Engineer: The target is a 3-keto-disaccharide hydrolase domain-containing protein from Planctomycetota.

Target sequence: MPNARGQGRANSGVYIQSRYEVQVLDSFGLKGEFNEAASLYRFKAPDANLCFPPLVWQTYDIEFQAARFDGEKKKNCPATVIVWHNGVVVQNRVELANKTGGGAAESPISLPTKLQDHGNPVRFRNIWLIDRSGSAAAQSVAMQAKRSE

Starting minibinder: LKIDREYLKEFKNGDLILILFIKKFAVIIRIFPDGRKRIFVQHLGDDEDDEDRRIRRRLERLFREMGIDVEYDSRNGSFRLRDPFSFDDDRRRR

Structure prediction before any mutation:
């Protein structure tokens, strides 16, 4: 199946609370666009493209704060995210106005944080999730990823 | 130490990022406009061999002599709690 996709880049991502996707892509040598490594998918490009060459491990660290809702279930504070790529902050407490792409709708309910699997040649290791608030409203997420082929 | 490759990248705000590749290691240096530096070291392979361990020790010694305290997980492929937030200079004091 390697030639059926016709692509030179691995594609995967992390969906924070099933809503906000941080892209995990092989973007070596690229400019750092809306849909490249460490982007908030189609919402904001990373501040710099820190992607390493293919076939080596790369590190992502994420600090997330969920959107907050009032007693009438109206959003009164957006979600925020900090993303480090290979040890460098590339999303610096970015306010997320809404879900990204195919993410689930925003609501007061905490939803699971997920790794996206599309059968792409991407491997993950050293995956950590730390619930900072006891209610998953604040999370630290870390992983390492590499293009396996 | 011999640097195999180096890349210089710039943030839009003028911060500089120097990435040095030394064998199976990446040394990532973020340089702020006031001269402060943050350094991360990452092993790029699955496991450290004897050469990798020698290089890691030389890097740690070099940084220590420069007065830089770098926390590095030497168990290649295992995540240790680094304090990435203590290296995040965007969390400025008020």
């Amino acid at each position: 199946m390697p030639n059926a996709r016709g692509q030179g880049r691995a594609n995967s991502g992390v969906y924070i609370q099933s809503r906000y996707e941080v892209q995990v892509l092989d973007s070596f040598g690229l400019k750092g666009e809306f849909n490249e490594a460490a982007s908030l998918y189609r919402f904001k490009a990373p501040d710099a493209n820190l992607c390493f060459p293919p076939l080596v491990w790369q590190t992502y660290d994420i600090e997330f704060q969920a959107a907050r809702f009032d007693g009438e279930k109206k959003k009164n504070c957006p979600a925020t995210v900090i993303v480090w790529h290979n040890g460098v902050v590339v999303q610096n407490r970015v306010e997320l106005a809404n879900k990204t792409g195919g993410g689930a709708a925003e609501s007061p309910i905490s939803l699971p944080t997920k790794l996206q699997d599309h059968g792409n040649p991407v491997r993950f290791r050293n995956i950590w999730l730390i619930d900072r608030s006891g209610s998953a409203a604040a999370q630290s997420v870390a992983m390492q990823a590499k293009r396996s082929e | 130490l011999k640097i195999d490759r180096e890349y210089l990248k710039e943030f839009k705000n003028g911060d500089l990022i120097l990435i040095l590749f030394i064998k199976k290691f990446a040394v990532i240096i973020r340089i702020f406009p006031d001269g402060r530096k943050r350094i991360f070291v990452q092993h790029l392979g699955d496991d450290e061999d004897d050469e990798d361990r020698r290089i890691r020790r030389r890097l740690e010694r070099l940084f220590r002599e420069m007065g830089i305290d770098v926390e590095y997980d030497s168990r290649n492929g295992s995540f240790r709690l680094r304090d990435p937030f203590s290296f995040d200079d965007d969390r400025r004091r008020r």

Analyst: All structures and binding effects here are computed, and none has been tested experimentally.

Engineer: Is it true that the binder mutations Lys9Leu, Phe79Gln and Asp90Gln would leave binding unaffected?

Analyst: No, predicted binding drops, and no reliable complex emerges. Binder Lys9, on the first strand, rests against target Asn49 and hydrogen-bonds to its backbone, a bond leucine's side chain cannot make. That loss is a plausible cause, since the other two positions have no steady target contact.

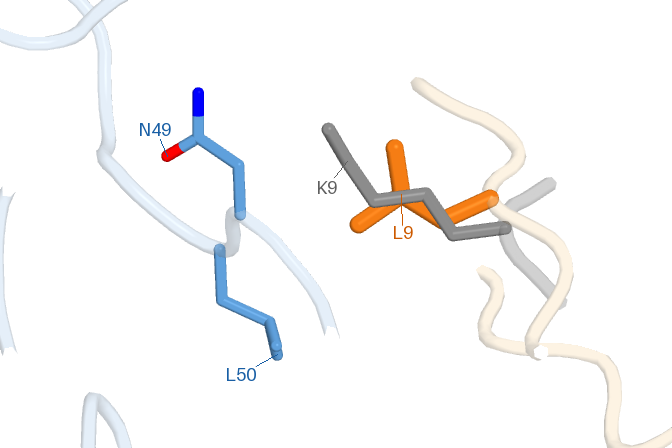
Lys9Leu near target Asn49 and Leu50, with the old side chain gray, the new one orange and target residues blue. These views use one predicted model apiece and draw its polar contacts as dashes; the discussion ignores those that don't recur across predictions.

Engineer: How would Phe40Glu with Asp46Glu change engagement with the target?

Analyst: Modelled engagement weakens, and the binder's placement becomes uncertain. In the parent sequence, Phe40 lies against target Gly87, while Asp46 hydrogen-bonds to target Trp57 and forms a salt bridge with Lys146. Either charging a packing position or lengthening the acid could be responsible.

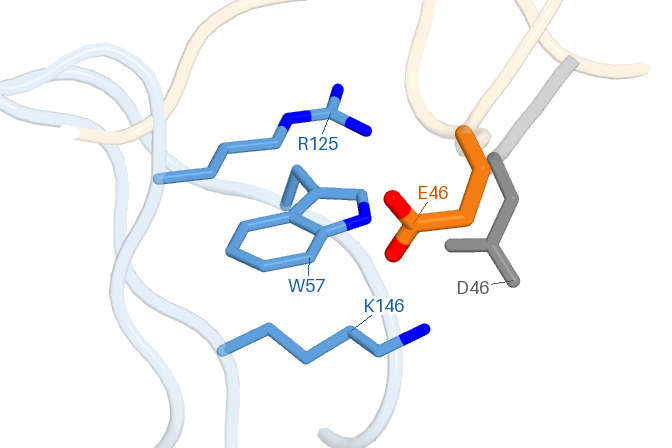
Asp46Glu laid onto the parent's pose, with target Trp57, Arg125 and Lys146.

Engineer: Would one anticipate the Ile28Glu, Asp90Glu candidate to bind less well than the parent sequence?

Analyst: Yes, far weaker binding is predicted, with no dependable docking. Binder Ile28, on the third strand, packs against target Phe52. Burying a carboxylate beside that ring is probably costlier than the conservative swap at position 90.

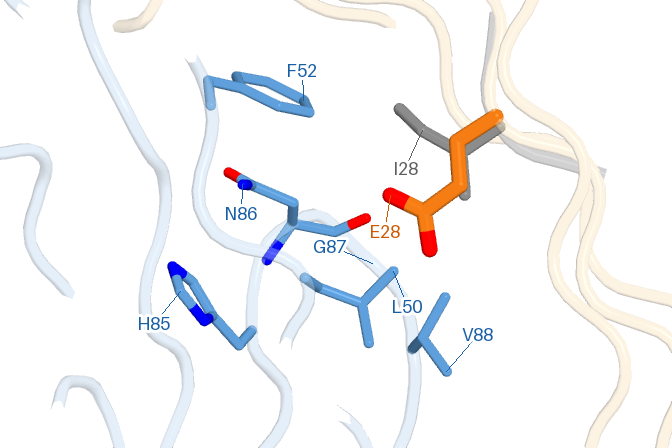
Ile28Glu laid onto the parent's pose, with target Leu50, Phe52, His85, Asn86, Gly87 and Val88.

Engineer: Is it true that Ile28Met with Asp88Phe would leave binding unaffected?

Analyst: Yes, predicted binding is essentially unaffected. Binder Met28 reaches target Leu50 as well as Phe52, and binder Phe88 meets target Asp61 and Trp84. However, the binder shifts and its Ile17 leaves target Leu50, perhaps cancelling those gains. The starting design remains the parent sequence.

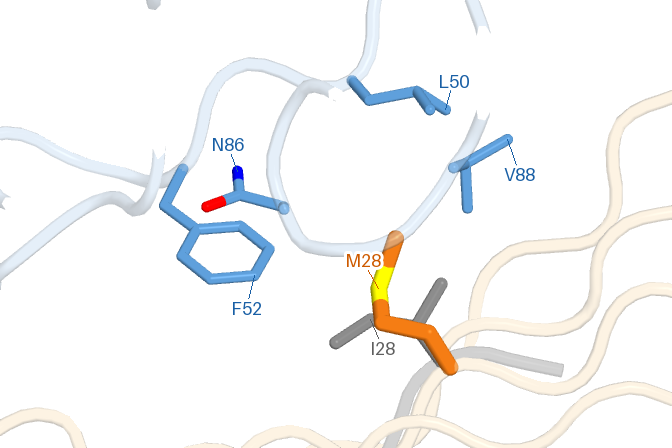
Ile28Met with target Leu50, Phe52, Asn86 and Val88.

Engineer: How would Phe11Met with Ser86Asp change engagement?

Analyst: It strengthens predicted engagement, and both mutations are carried forward. Binder Phe11 touches target Asp47, Ala48, Val88 and Val89, whereas Met11 keeps only Ala48 and Val88. The flexible methionine may let the binder settle differently: its Lys12 gains a backbone hydrogen bond with target Asp47, and its Phe87 meets target Trp84. Binder position 86 has no steady contact either way, though it could contribute indirectly.

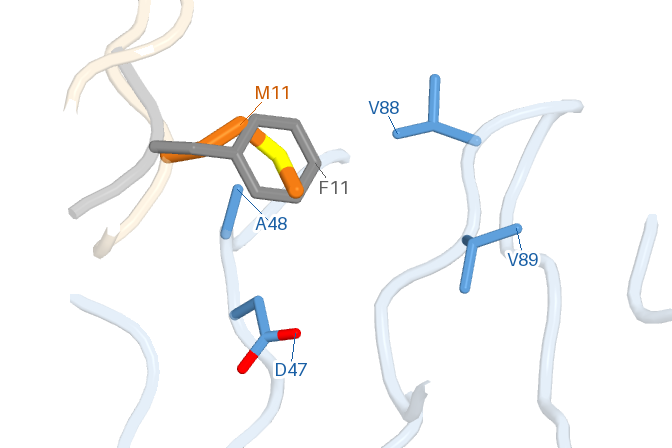
Phe11Met with target Asp47, Ala48, Val88 and Val89.

Engineer: Would one anticipate weaker binding from Gly45Glu with Asp46Ile?

Analyst: Yes, weaker binding is expected. Binder position 45 keeps its backbone hydrogen bond to target Arg125, but Ile46 merely leans on that arginine, giving up aspartate's bonds to target Trp57, Arg125 and Lys146. Binder Leu44 also loses its backbone pairing with Trp57. Either mutation could be disturbing this loop.

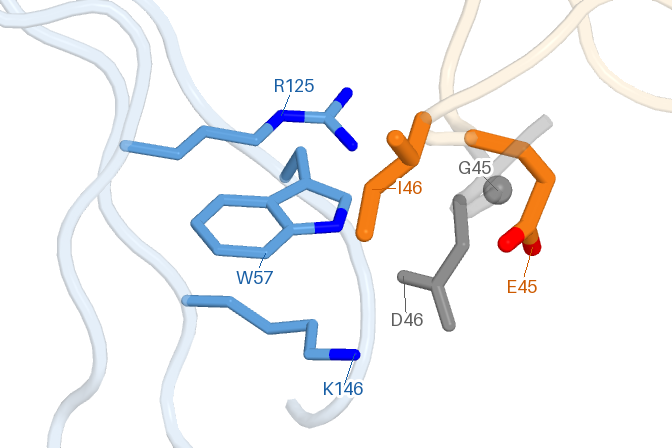
Asp46Ile and Gly45Glu with target Trp57, Arg125 and Lys146.

Engineer: Is it true that Ile28Leu with Arg75Ile would leave binding unaffected?

Analyst: No, computed binding drops. Binder Leu28 retains target Phe52 and adds Asn86, while binder Ile75 retains the contacts with target Asn126 and Trp128. The binder moves, but the contacts don't explain the decline.

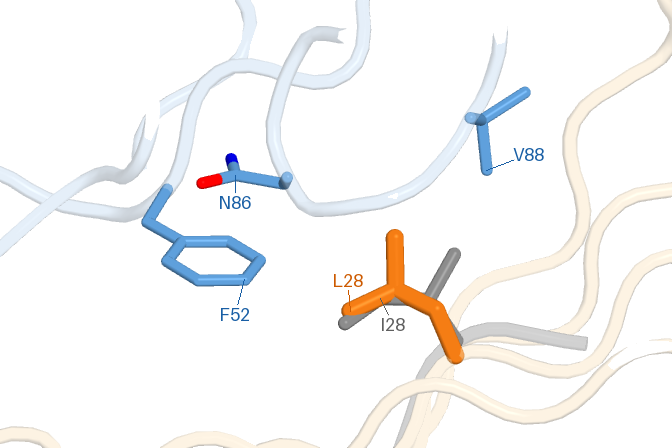
Ile28Leu with target Phe52, Asn86 and Val88.

Engineer: How would Ile17Leu with Leu44Gln change engagement?

Analyst: Predicted engagement weakens greatly. Binder position 17 still touches target Leu50 and Val88, so suspicion falls on Gln44. It stays against target Val56 and hydrogen-bonds with Trp57, but loses leucine's contact with Phe52. Nearby, binder Asp46 loses its bonds to target Trp57, Arg125 and Lys146. A polar amide seems poorly suited to this hydrophobic patch.

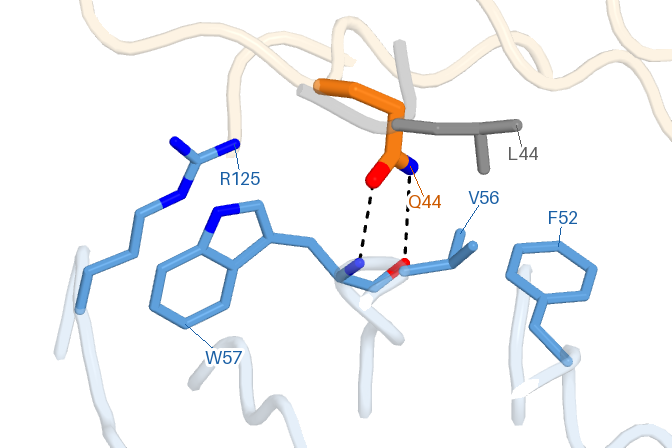
Leu44Gln with target Phe52, Val56, Trp57 and Arg125.

Engineer: Would one anticipate the Phe40Asn, Asp86Ser candidate to bind less well?

Analyst: No, comparable binding is predicted, and the parent sequence stays. Binder Phe40 covers target Thr59, Asn86 and Gly87, while the smaller asparagine only grazes the last two. Binder Phe87 also leaves target Trp84, but a new hydrogen bond from binder Gln42 to target Asn86 may compensate.

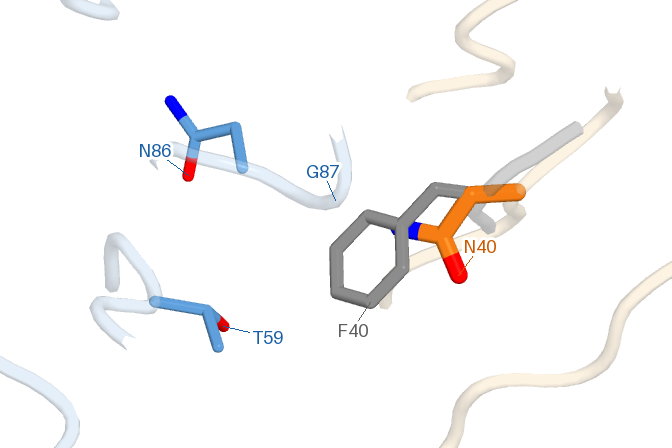
Phe40Asn with target Thr59, Asn86 and Gly87.

Engineer: Is it true that Lys9Glu with Phe40Leu would leave binding unaffected?

Analyst: No, modelled binding drops. Binder Glu9 touches target Leu50 but cannot donate lysine's hydrogen bond to the Asn49 backbone, and binder Leu40 keeps only target Gly87. Binder Lys12 loses its backbone bond with target Asp47, and binder Arg80 its salt bridge with target Asp61. The two mutations' effects cannot be separated.

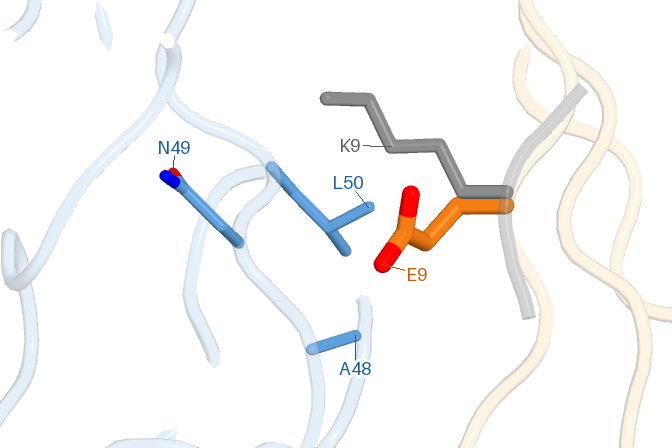
Lys9Glu with target Ala48, Asn49 and Leu50.

Engineer: How would Ile28Thr with Arg58Glu change engagement?

Analyst: Predicted engagement strengthens, and this candidate becomes the parent sequence. Binder Thr28 only brushes target Phe52, Asn86 and Val88, but binder Ile19 now packs against Phe52, and binder Gln42 hydrogen-bonds to Asn86. A small, uncharged residue may leave room for this rearrangement. The gain comes despite binder Phe87 leaving target Trp84 and binder Asp73 nearing the like-charged target Asp61. Position 58, on a binder helix, makes no steady contact, but may share the credit.

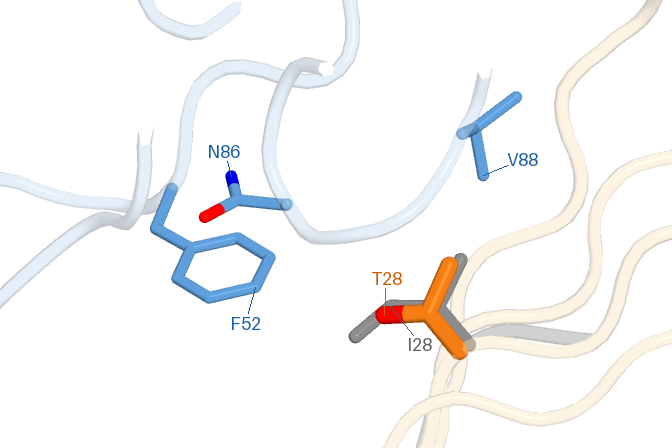
Ile28Thr with target Phe52, Asn86 and Val88.

Engineer: Would one anticipate weaker binding from Lys9Val, Arg57Glu and Asp83Asn?

Analyst: Yes, weaker binding is expected. Binder Val9 keeps contact with target Leu50 but loses the hydrogen bond to Asn49, while the other two positions lack steady contacts. That loss may outweigh an apparent benefit, as binder Asp73 moves away from target Asp61 and bonds to target Gln144.

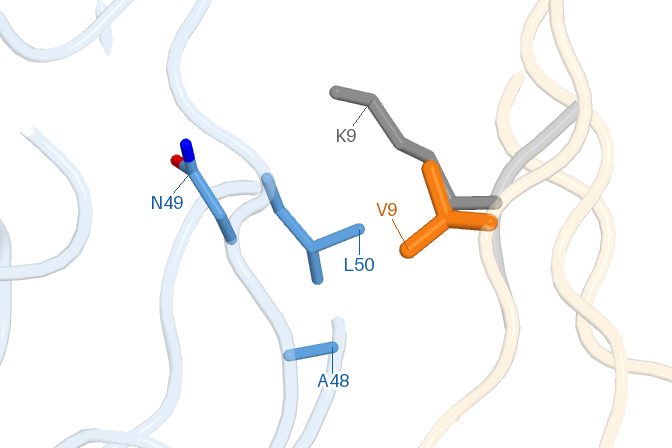
Lys9Val with target Ala48, Asn49 and Leu50.

Engineer: Is it true that Asp46Ile with Arg93Glu would leave binding unaffected?

Analyst: Yes, predicted binding is about the same, and neither mutation is kept. Binder Ile46 forfeits the bonds to target Trp57, Arg125 and Lys146, and binder Leu44 loses target Phe52 and its backbone pairing with Trp57. Binder position 93 has no steady contact, so the contacts don't explain this tolerance. It hints that Gly45Glu matters in the earlier Asp46Ile candidate, although the parents differ.

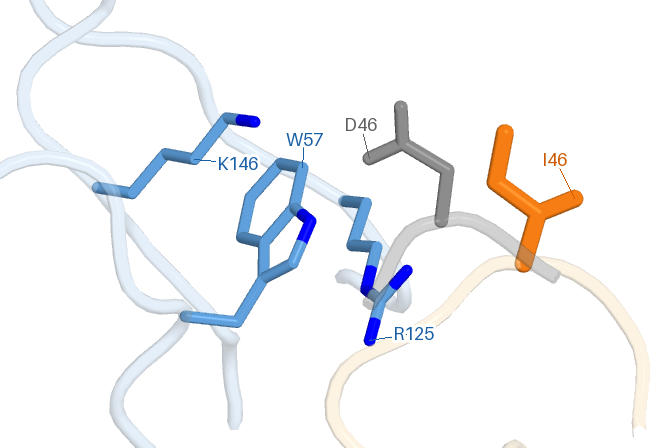
Asp46Ile with target Trp57, Arg125 and Lys146.

Engineer: How would Phe40Tyr, Arg80Lys and Arg93Asn change engagement?

Analyst: They leave modelled engagement essentially unchanged, so the parent sequence stands. Binder Tyr40 keeps an aromatic ring against target Asn86 and Gly87, though it loses Thr59. Binder Lys80 gives up only glancing contacts with target Asp61 and Trp84, and position 93 still has no steady partner.

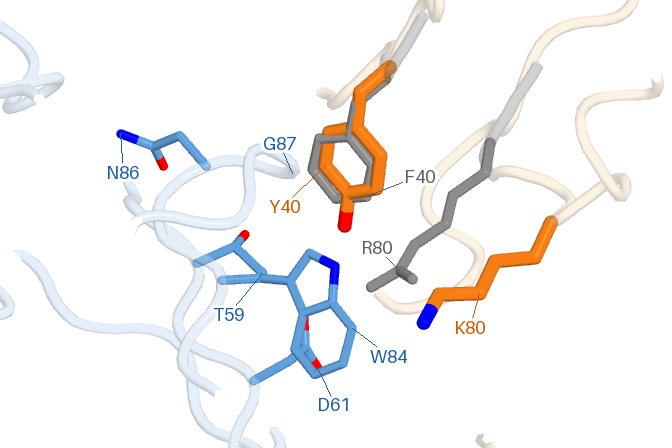
Phe40Tyr and Arg80Lys with target Thr59, Asp61, Trp84, Asn86 and Gly87.

Engineer: Would one anticipate the Tyr7Val, Phe40Gln, Arg91Glu candidate to bind less well?

Analyst: Yes, much weaker binding is predicted, with no convincing bound arrangement. All three original residues touch the target: Tyr7 at its Phe28, Phe40 at its Thr59, Asn86 and Gly87, and Arg91 at its Trp84. Since asparagine appears tolerated at position 40, losing the tyrosine ring or reversing the charge beside tryptophan may matter more.

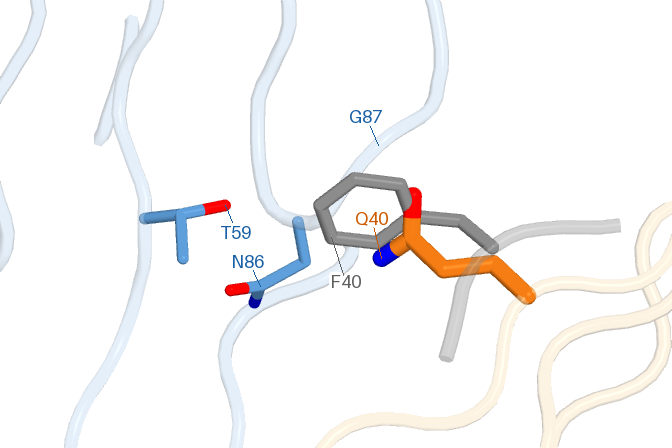
Phe40Gln with target Thr59, Asn86 and Gly87.

Engineer: Is it true that Ile17Val, Leu44Phe and Leu81Pro would leave binding unaffected?

Analyst: No, predicted binding rises, and all three enter the parent sequence. Binder Val17 retains target Leu50 and Val88. Binder Phe44 loses target Phe52 but keeps Val56 and the backbone pairing with Trp57, while binder position 81 remains without steady contact. As the binder shifts, its Met11, Arg30 and Asn76 gain contacts with target Ala48, Val88 and Asn126, respectively. The benefit may lie in this overall fit, and no single mutation can be credited.

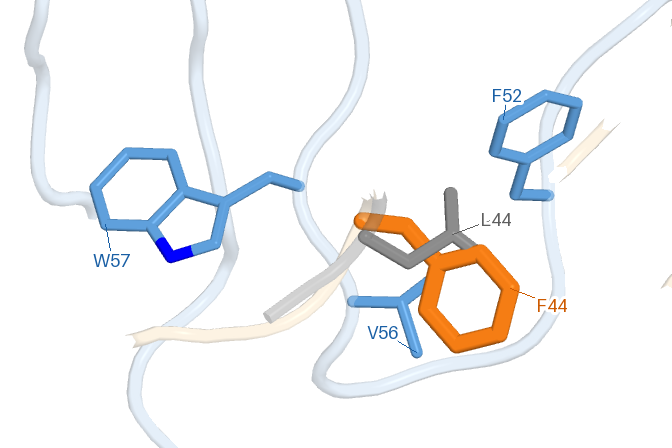
Leu44Phe with target Phe52, Val56 and Trp57.

Engineer: How would Met11Tyr, Val17Met and Gly45Val change engagement?

Analyst: Computed engagement weakens sharply, leaving no trustworthy pose. In the parent sequence, Met11 and Val17 both meet target Val88, and the Gly45 backbone bonds to target Arg125. Every replacement is larger, so crowding is plausible, and valine may also resist a loop shape that glycine allows.

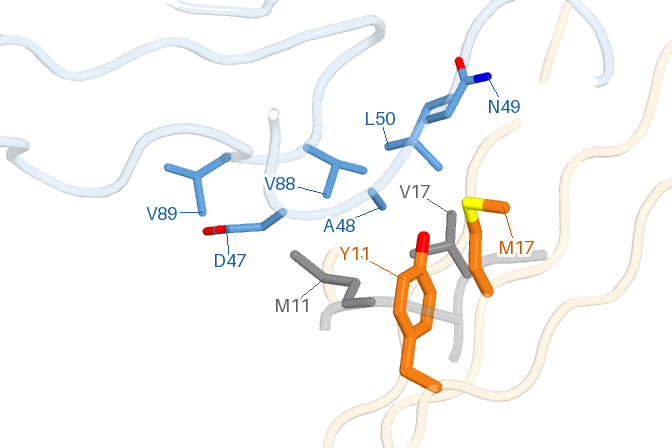
Met11Tyr and Val17Met laid onto the parent's pose, with target Asp47, Ala48, Asn49, Leu50, Val88 and Val89.

Engineer: Which design is best overall?

Analyst: The one carrying Phe11Met, Ile17Val, Ile28Thr, Leu44Phe, Arg58Glu, Leu81Pro and Ser86Asp. Its interface is confidently modelled, and it is predicted to bind far better than the start.

Final sequence: LKIDREYLKEMKNGDLVLILFIKKFAVTIRIFPDGRKRIFVQHFGDDEDDEDRRIRRELERLFREMGIDVEYDSRNGSFRPRDPFDFDDDRRRR

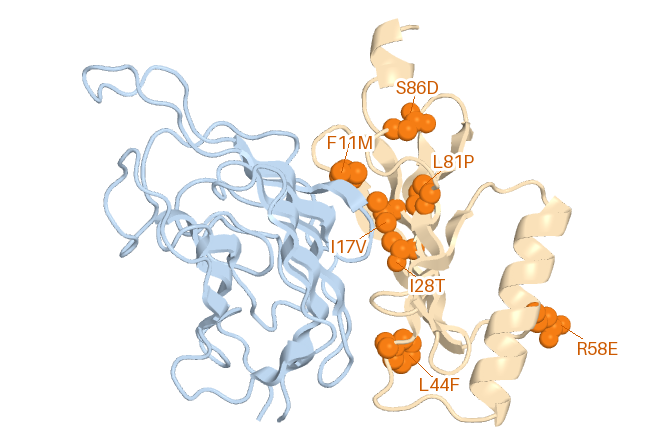
The final complex, with the target pale blue, the binder pale orange and side chains that differ from the start as orange spheres.

Engineer: What does this target want from a binder?

Analyst: The predictions favor hydrophobic coverage of target Phe28, Phe52 and Pro53 by binder Tyr7, Ile19, Phe21 and Ala26, and of target Ala48, Leu50 and Val88 by moderately sized residues such as binder Met11 and Val17. Binder Phe85 and Phe87 cover target Trp84. Polar contacts complete the interface: binder Gln42 bonds to target Thr59 and Asn86, binder Arg75 and Arg80 pair with target Asp61, and the binder's backbone bonds to target Asp47, Trp57 and Arg125.

On the binder, they also favor lysine at 9, although its Asn49 bond is absent from the final model, a small neutral threonine at 28, a large hydrophobic residue at 44 and glycine at 45. Positions 40 and 46 appear more forgiving. They disfavor an acid at 28, a polar amide at 44, shrinking Tyr7, and enlarging 11, 17 and 45 together. Because every candidate combines mutations, each preference remains an inference.